Scientist: The target is a LytTR family DNA-binding domain-containing protein from Enterococcus.

Target sequence: MKDSQTEKNQIQKVLNSCHQKTFIDRLPNQRHLSFLMGSRSIRVDISTIYFIETSPTPHKLILYGEDIMYEFYGKMDDLTDEYPELLRVHKSFLINPHQIKSIDYKSRTIIFPEEYSCNFPLVKTKLLKKMFHN

Starting minibinder: MRLEAELDIDGRRVRVELSEEEVAAFYAYAREPDPEAVNRFLVRLARQAARRARREHGFSPEQARKAQFKLFKFLLRELRAARQ

Predicted starting complex, target first:
Amino acid sequence: MKDSQTEKNQIQKVLNSCHQKTFIDRLPNQRHLSFLMGSRSIRVDISTIYFIETSPTPHKLILYGEDIMYEFYGKMDDLTDEYPELLRVHKSFLINPHQIKSIDYKSRTIIFPEEYSCNFPLVKTKLLKKMFHN
Amino acid sequence: MRLEAELDIDGRRVRVELSEEEVAAFYAYAREPDPEAVNRFLVRLARQAARRARREHGFSPEQARKAQFKLFKFLLRELRAARQ
Repeated sequence: MKDSQTEKNQIQKVLNSCHQKTFIDRLPNQRHLSFLMGSRSIRVDISTIYFIETSPTPHKLILYGEDIMYEFYGKMDDLTDEYPELLRVHKSFLINPHQIKSIDYKSRTIIFPEEYSCNFPLVKTKLLKKMFHN
Repeated sequence: MRLEAELDIDGRRVRVELSEEEVAAFYAYAREPDPEAVNRFLVRLARQAARRARREHGFSPEQARKAQFKLFKFLLRELRAARQ
């Protein structure tokens, strides 16, 4: 471990020097999802997000996560394009695959912690099976 | 003091009342200056009340999510009123 740790430290220095901001920004759980709420910018650690859905209020989205809930102005397509860590399973749902607890394929329901759930259309079944069981 | 929300869940009016312990905790947290701590507290409180409402009214999972969100917004309004 001792010699291996010294070599890993040198490798890490090289990686850091090659790491402009792009590589670090692409690492899981190191990225934040950001939005405005009035005069405040809110940053949410993506790893804590269960899913985002369209709000009944026009032009707003609702974010559900670990002891967090936010309603904010945004477009689902914009978030889908900006945050590849999140999976668009429905026109109204953008989910965090790493937070999925289980998937019920008969009812086409994705189950998250804290009893959250959202539905997915039949055409997404093969994708979810491949992703979740692999 | 009592806190009771009237929710519209798929066209039906549903009343959800916070317990005495939940009300006491709510007013204790009304003085908390950290907005993130308040948000986490109100989310947990709304979730607890929504779980109780789900058991009492037989909500579907979608109805329970709607109830939780509406309870959370109700509690935010009550918090702003308590801080005036």

Colleague: All structures and binding effects here are computed predictions rather than experimental measurements.

Scientist: The first step combines N39V and R65I. What happens?

Colleague: Predicted binding is far worse, so the starting design remains the template, our running best. Binder Asn39 hydrogen-bonds to the target's Met69 backbone, while binder Arg65 pairs with target Glu53 and hydrogen-bonds to the Ser117 backbone. Neither replacement side chain can do this, and the variant has no reliable placement.

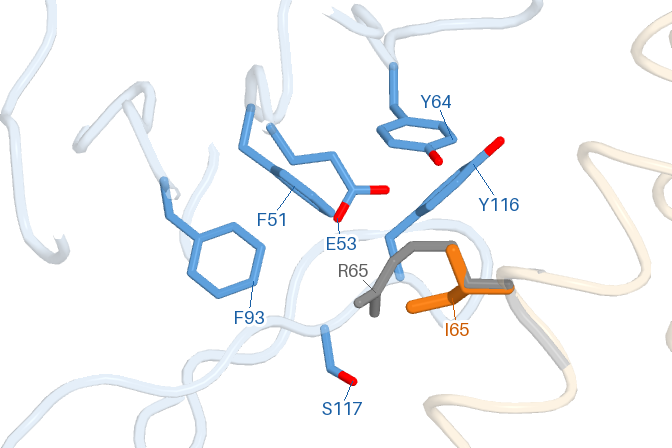
R65I overlaid on the template's pose near target Glu53 and Ser117, with the old side chain gray, the new orange and target residues blue. Dashes in these pictures mark polar contacts in a single prediction; the text follows the consensus of the predictions, so the two can differ.

Scientist: What about I9V, Q68I and A81R?

Colleague: The modelled interface improves, making this the template. In the binder's third helix, Ile68 trades glutamine's hydrogen bond to target Tyr116 and contact with Met69 for nonpolar contact with Tyr116, which binder Arg47 now also touches. That may suit the aromatic ring, though the other mutations, both off the interface, could contribute.

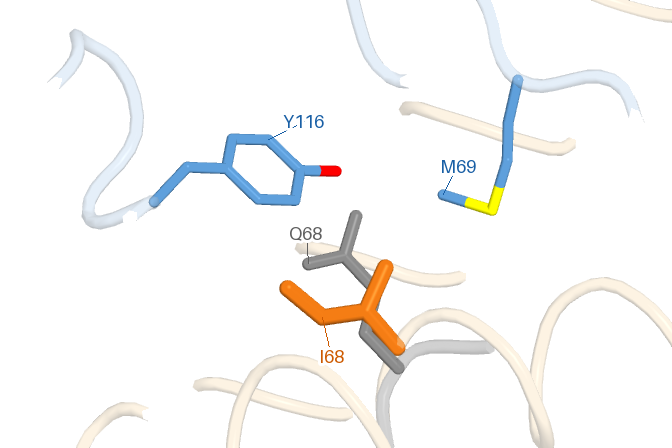
Q68I with target Met69 and Tyr116.

Scientist: And N39M, R40N and R47P, all in the second helix?

Colleague: This is a much poorer predicted binder, with no dependable pose, and we discard it. The original residues touch target Tyr70, Asp67, Glu114 and Tyr116. Proline removes Arg47's salt bridge to Asp67 and may distort the helix, but the three effects are inseparable.

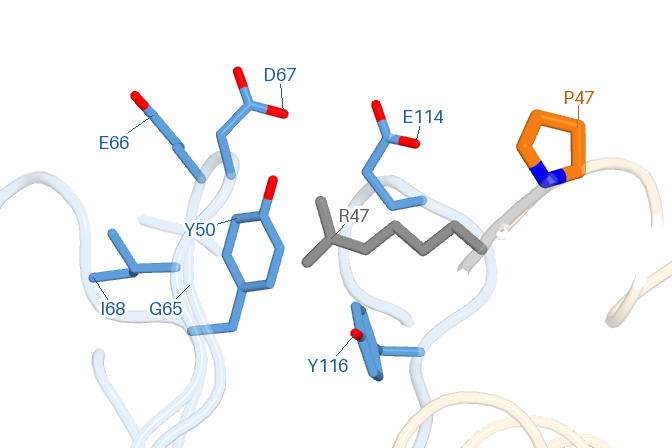
R47P overlaid on the template's pose near target Asp67, Glu114 and Tyr116.

Scientist: How do N39H and V43I fare?

Colleague: They are predicted to bind worse, so the template stays. His39 still touches target Tyr70, and Ile43 still meets Asp67, Ile68 and Met69. Binder Arg44 loses its close fit against Asp67, perhaps because the larger residues nudge the helix.

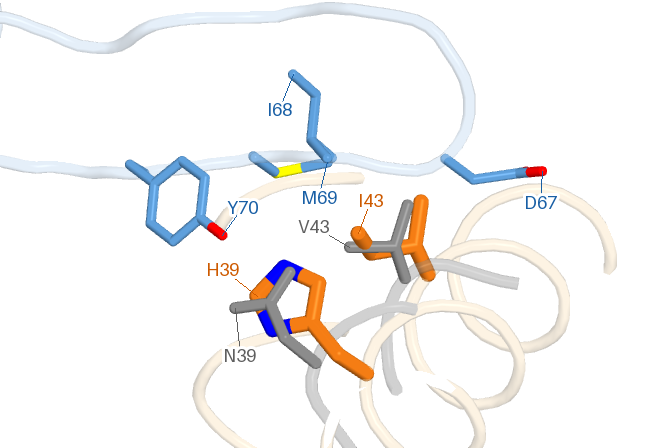
V43I and N39H with target Asp67, Ile68, Met69 and Tyr70.

Scientist: Next, R54F with F72L?

Colleague: The modelled interface deteriorates, and neither is kept. Phe54 gives up arginine's salt bridge to target Glu115 and finds no lasting partner. Leu72 still touches target Met69, but with a smaller side chain. Either could matter.

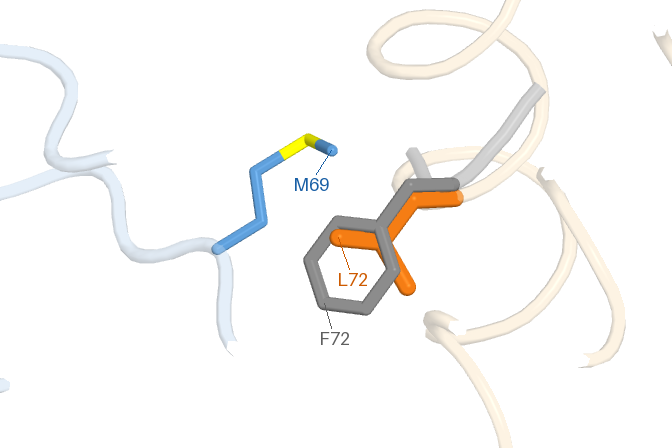
F72L with target Met69.

Scientist: What do R44N and R65M do?

Colleague: The design is predicted to bind far worse and is dropped, with no trustworthy pose. Both neutral replacements remove salt bridges, Arg44's to target Asp67 and Arg65's to target Glu53, plausibly weakening attraction to this acidic surface.

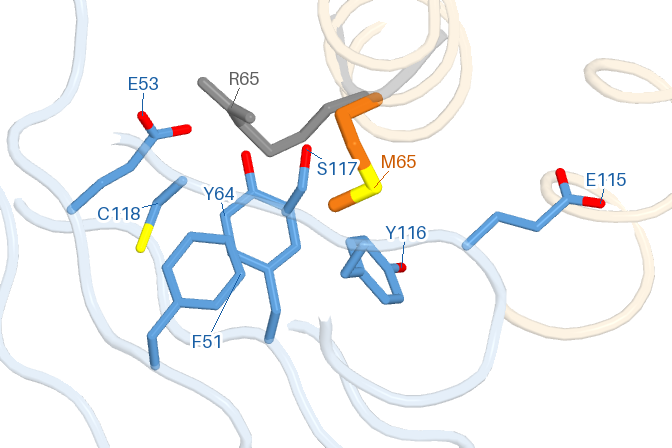
R65M overlaid on the template's pose near target Phe51, Glu53 and Tyr64.

Scientist: And R65L alone?

Colleague: It is a poorer predicted binder, so Arg65 stays. Leucine still lies against target Phe51, Tyr64 and Tyr116, but loses the bonds to Glu53 and the Ser117 backbone. This suggests that the site needs arginine's charged tip as well as its nonpolar stem.

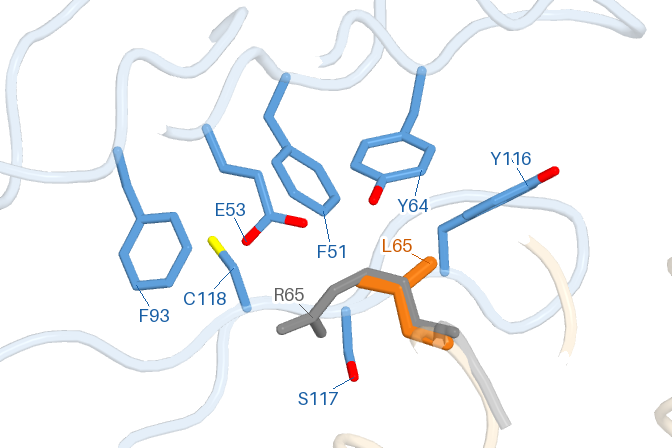
R65L with target Phe51, Glu53, Tyr64, Tyr116 and Ser117.

Scientist: What about V23S and L45A?

Colleague: That gives a better predicted binder and our new template. These positions, in the first and second helices, have no persistent contact with the target before or after, so the contacts leave the gain unexplained.

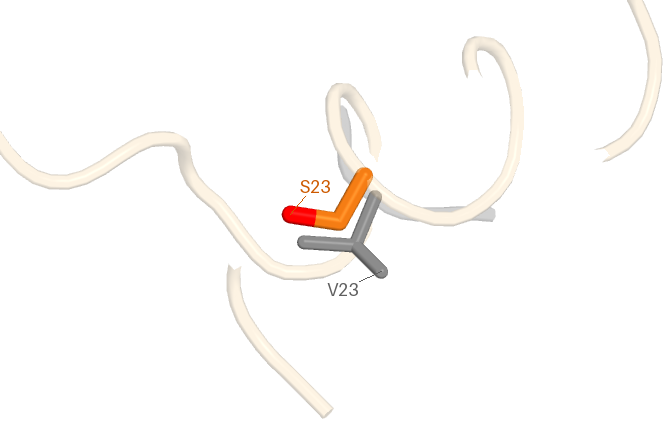
V23S, with no target residue near enough to draw.

Scientist: Now N39D, R54N and F72Y?

Colleague: The modelled interface deteriorates, and we keep none. Asp39 gains a salt bridge to target Arg40 but loses asparagine's contacts with Met69 and Tyr70. Tyr72 still touches target Met69. Asn54 lets go of target Glu115, and binder Arg47 exchanges its Asp67 salt bridge for hydrogen bonds. The gains apparently fail to cover the losses.

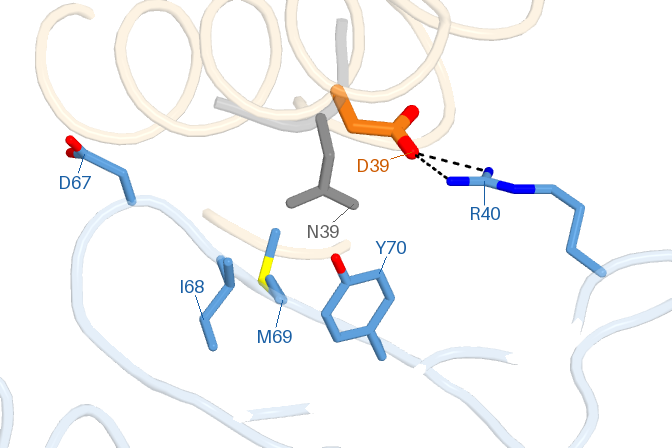
N39D with target Arg40, Met69 and Tyr70.

Scientist: What does V43R do by itself?

Colleague: It makes a far poorer predicted binder, so Val43 stays. Valine nestles against target Asp67, Ile68 and Met69, whereas the arginine variant cannot be placed reliably. Despite the nearby acid, a long charged side chain probably does not fit.

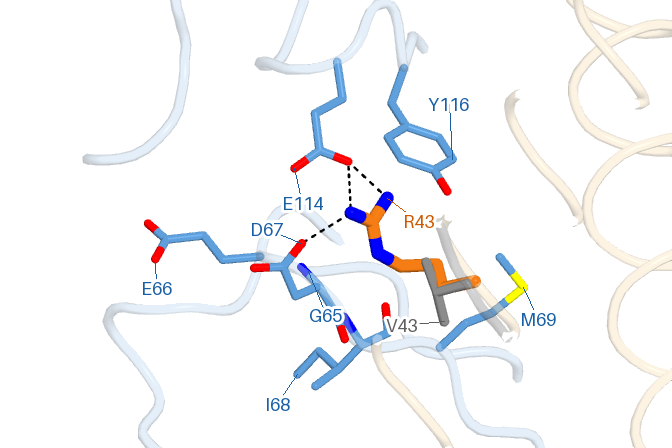
V43R with target Asp67, Ile68 and Met69.

Scientist: And R51L with F72Y?

Colleague: They are predicted to bind worse and are set aside. Leu51 touches target Glu115 but cannot reproduce arginine's salt bridges to Glu114 and Glu115, a plausible cost. Tyr72 keeps the contact with target Met69, while binder Pro35 and Asn39 lose their contacts.

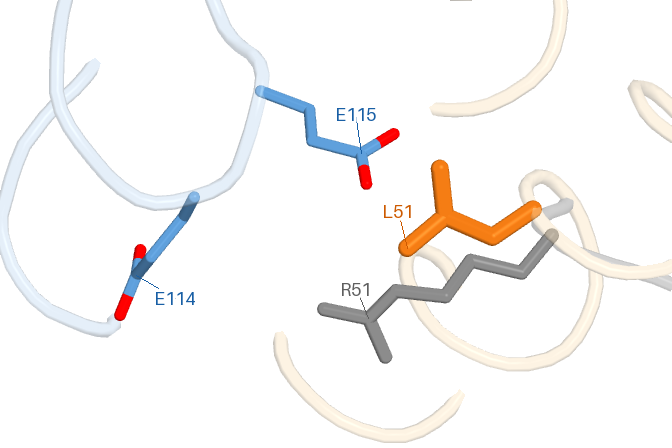
R51L with target Glu114 and Glu115.

Scientist: How about F72W?

Colleague: The modelled interface improves, and this becomes the template. Phenylalanine touches only target Met69, while tryptophan extends along that strand to Tyr70 and Glu71. The broader coverage seems to outweigh binder Asn39 losing touch with Tyr70.

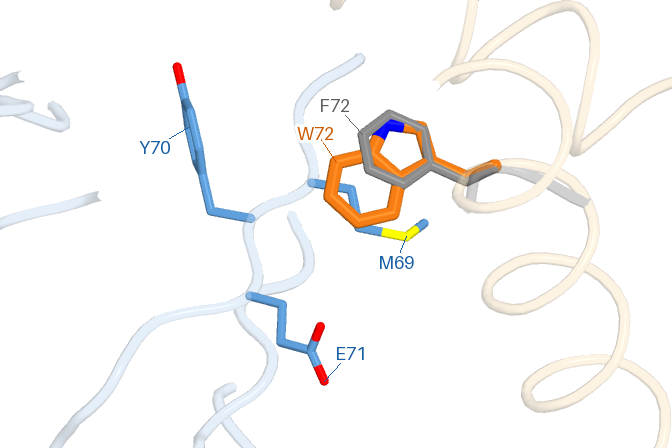
F72W with target Met69, Tyr70 and Glu71.

Scientist: Then F69V with W72E?

Colleague: This is a poorer predicted binder, leaving the template unchanged. Binder Val69 retains target Ile62 and Met69 but no longer reaches Glu71, and Glu72 touches only Met69. Binder Asn39 also loses its hydrogen bond, and Arg47 its salt bridge to Asp67. Removing both rings probably leaves the strands less well covered.

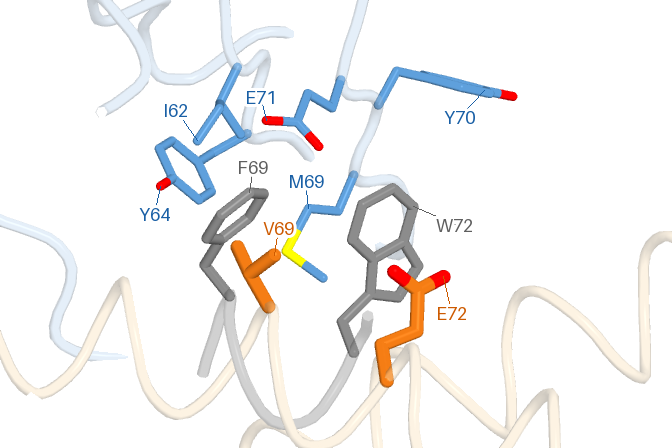
F69V and W72E with target Ile62, Met69, Tyr70 and Glu71.

Scientist: What happens with R44M and R47E?

Colleague: Predicted binding is about the same, so the template stands. Met44 still touches target Asp67, but both positions lose their salt bridges, and Glu47 sits near the like charges of Asp67 and Glu114. Compensation may come from Glu47 hydrogen-bonding to target Tyr116, and from binder Glu36 newly bonding with target Arg40 and Tyr70.

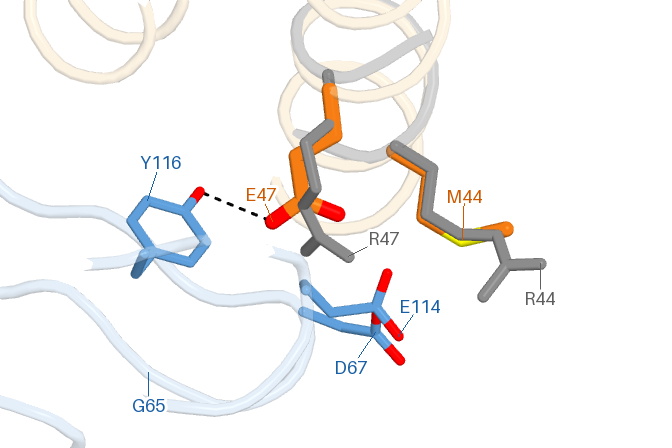
R47E and R44M with target Asp67, Glu114 and Tyr116.

Scientist: And R40K with A64Y?

Colleague: The design is predicted to bind better, and both join the template. Binder Lys40 preserves arginine's contact with target Asp67. Binder Tyr64 reaches target Glu115, which alanine does not. That added surface is a plausible cause, although neither mutation is tested alone.

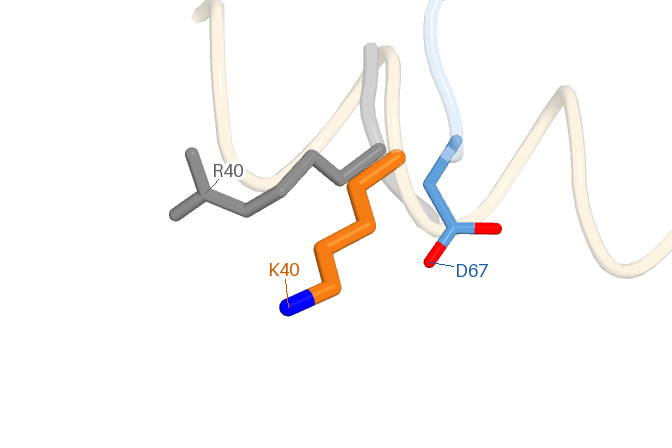
R40K with target Asp67.

Scientist: What about R54K and W72Y?

Colleague: The modelled interface deteriorates, so both are rejected. Lys54 preserves the salt bridge to target Glu115. Tyr72 hydrogen-bonds to the target's Met69 backbone, but binder Asn39 loses its own bond there, and tryptophan's reach to Tyr70 and Glu71 disappears. The smaller ring is the likelier cause.

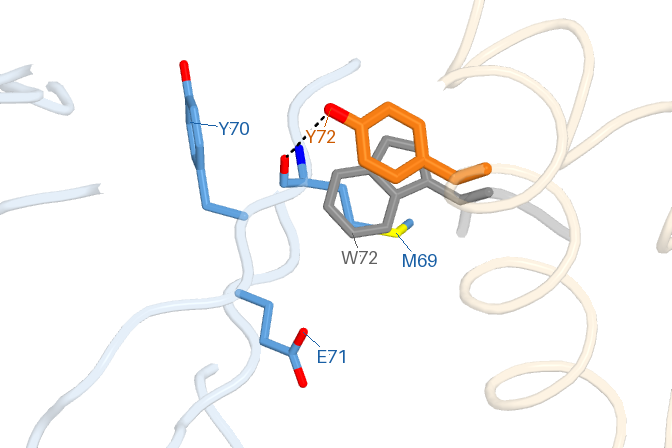
W72Y with target Met69, Tyr70 and Glu71.

Scientist: Which design is best overall?

Colleague: The one carrying I9V, V23S, R40K, L45A, A64Y, Q68I, F72W and A81R. It is a far better predicted binder than the start, with a confidently modelled interface.

Final sequence: MRLEAELDVDGRRVRVELSEEESAAFYAYAREPDPEAVNKFLVRAARQAARRARREHGFSPEQYRKAIFKLWKFLLRELRRARQ

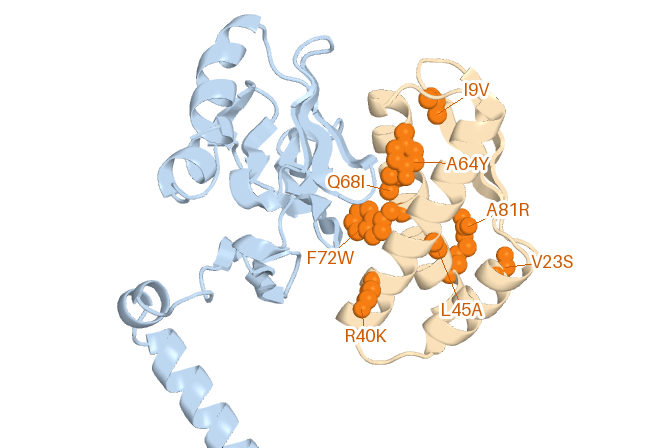
The final complex, with the target pale blue, the binder pale orange and side chains that differ from the start as orange spheres.

Scientist: So what does this target want from a binder?

Colleague: The predictions favor nonpolar coverage of its strands, bordered by positive charges. The clearest preferences, from single mutations, are compact Val43 against target Asp67 to Met69, broad Trp72 along Met69 to Glu71, and Arg65 joining an aromatic patch to Glu53 and Ser117.

Combined mutations give weaker support for binder Asn39 at the target's Met69 backbone, Phe69 over Ile62 and Met69, Ile68 against Tyr116, Tyr64 beside Glu115, and Arg51 and Arg54 facing the Glu114–Glu115 patch. Binder Arg44 and Arg47 pair with target Asp67, yet can be replaced together with little predicted change.

The predictions argue against a long charged residue at binder position 43, a purely nonpolar one at 65, smaller side chains at 69 and 72, and probably proline within the second helix.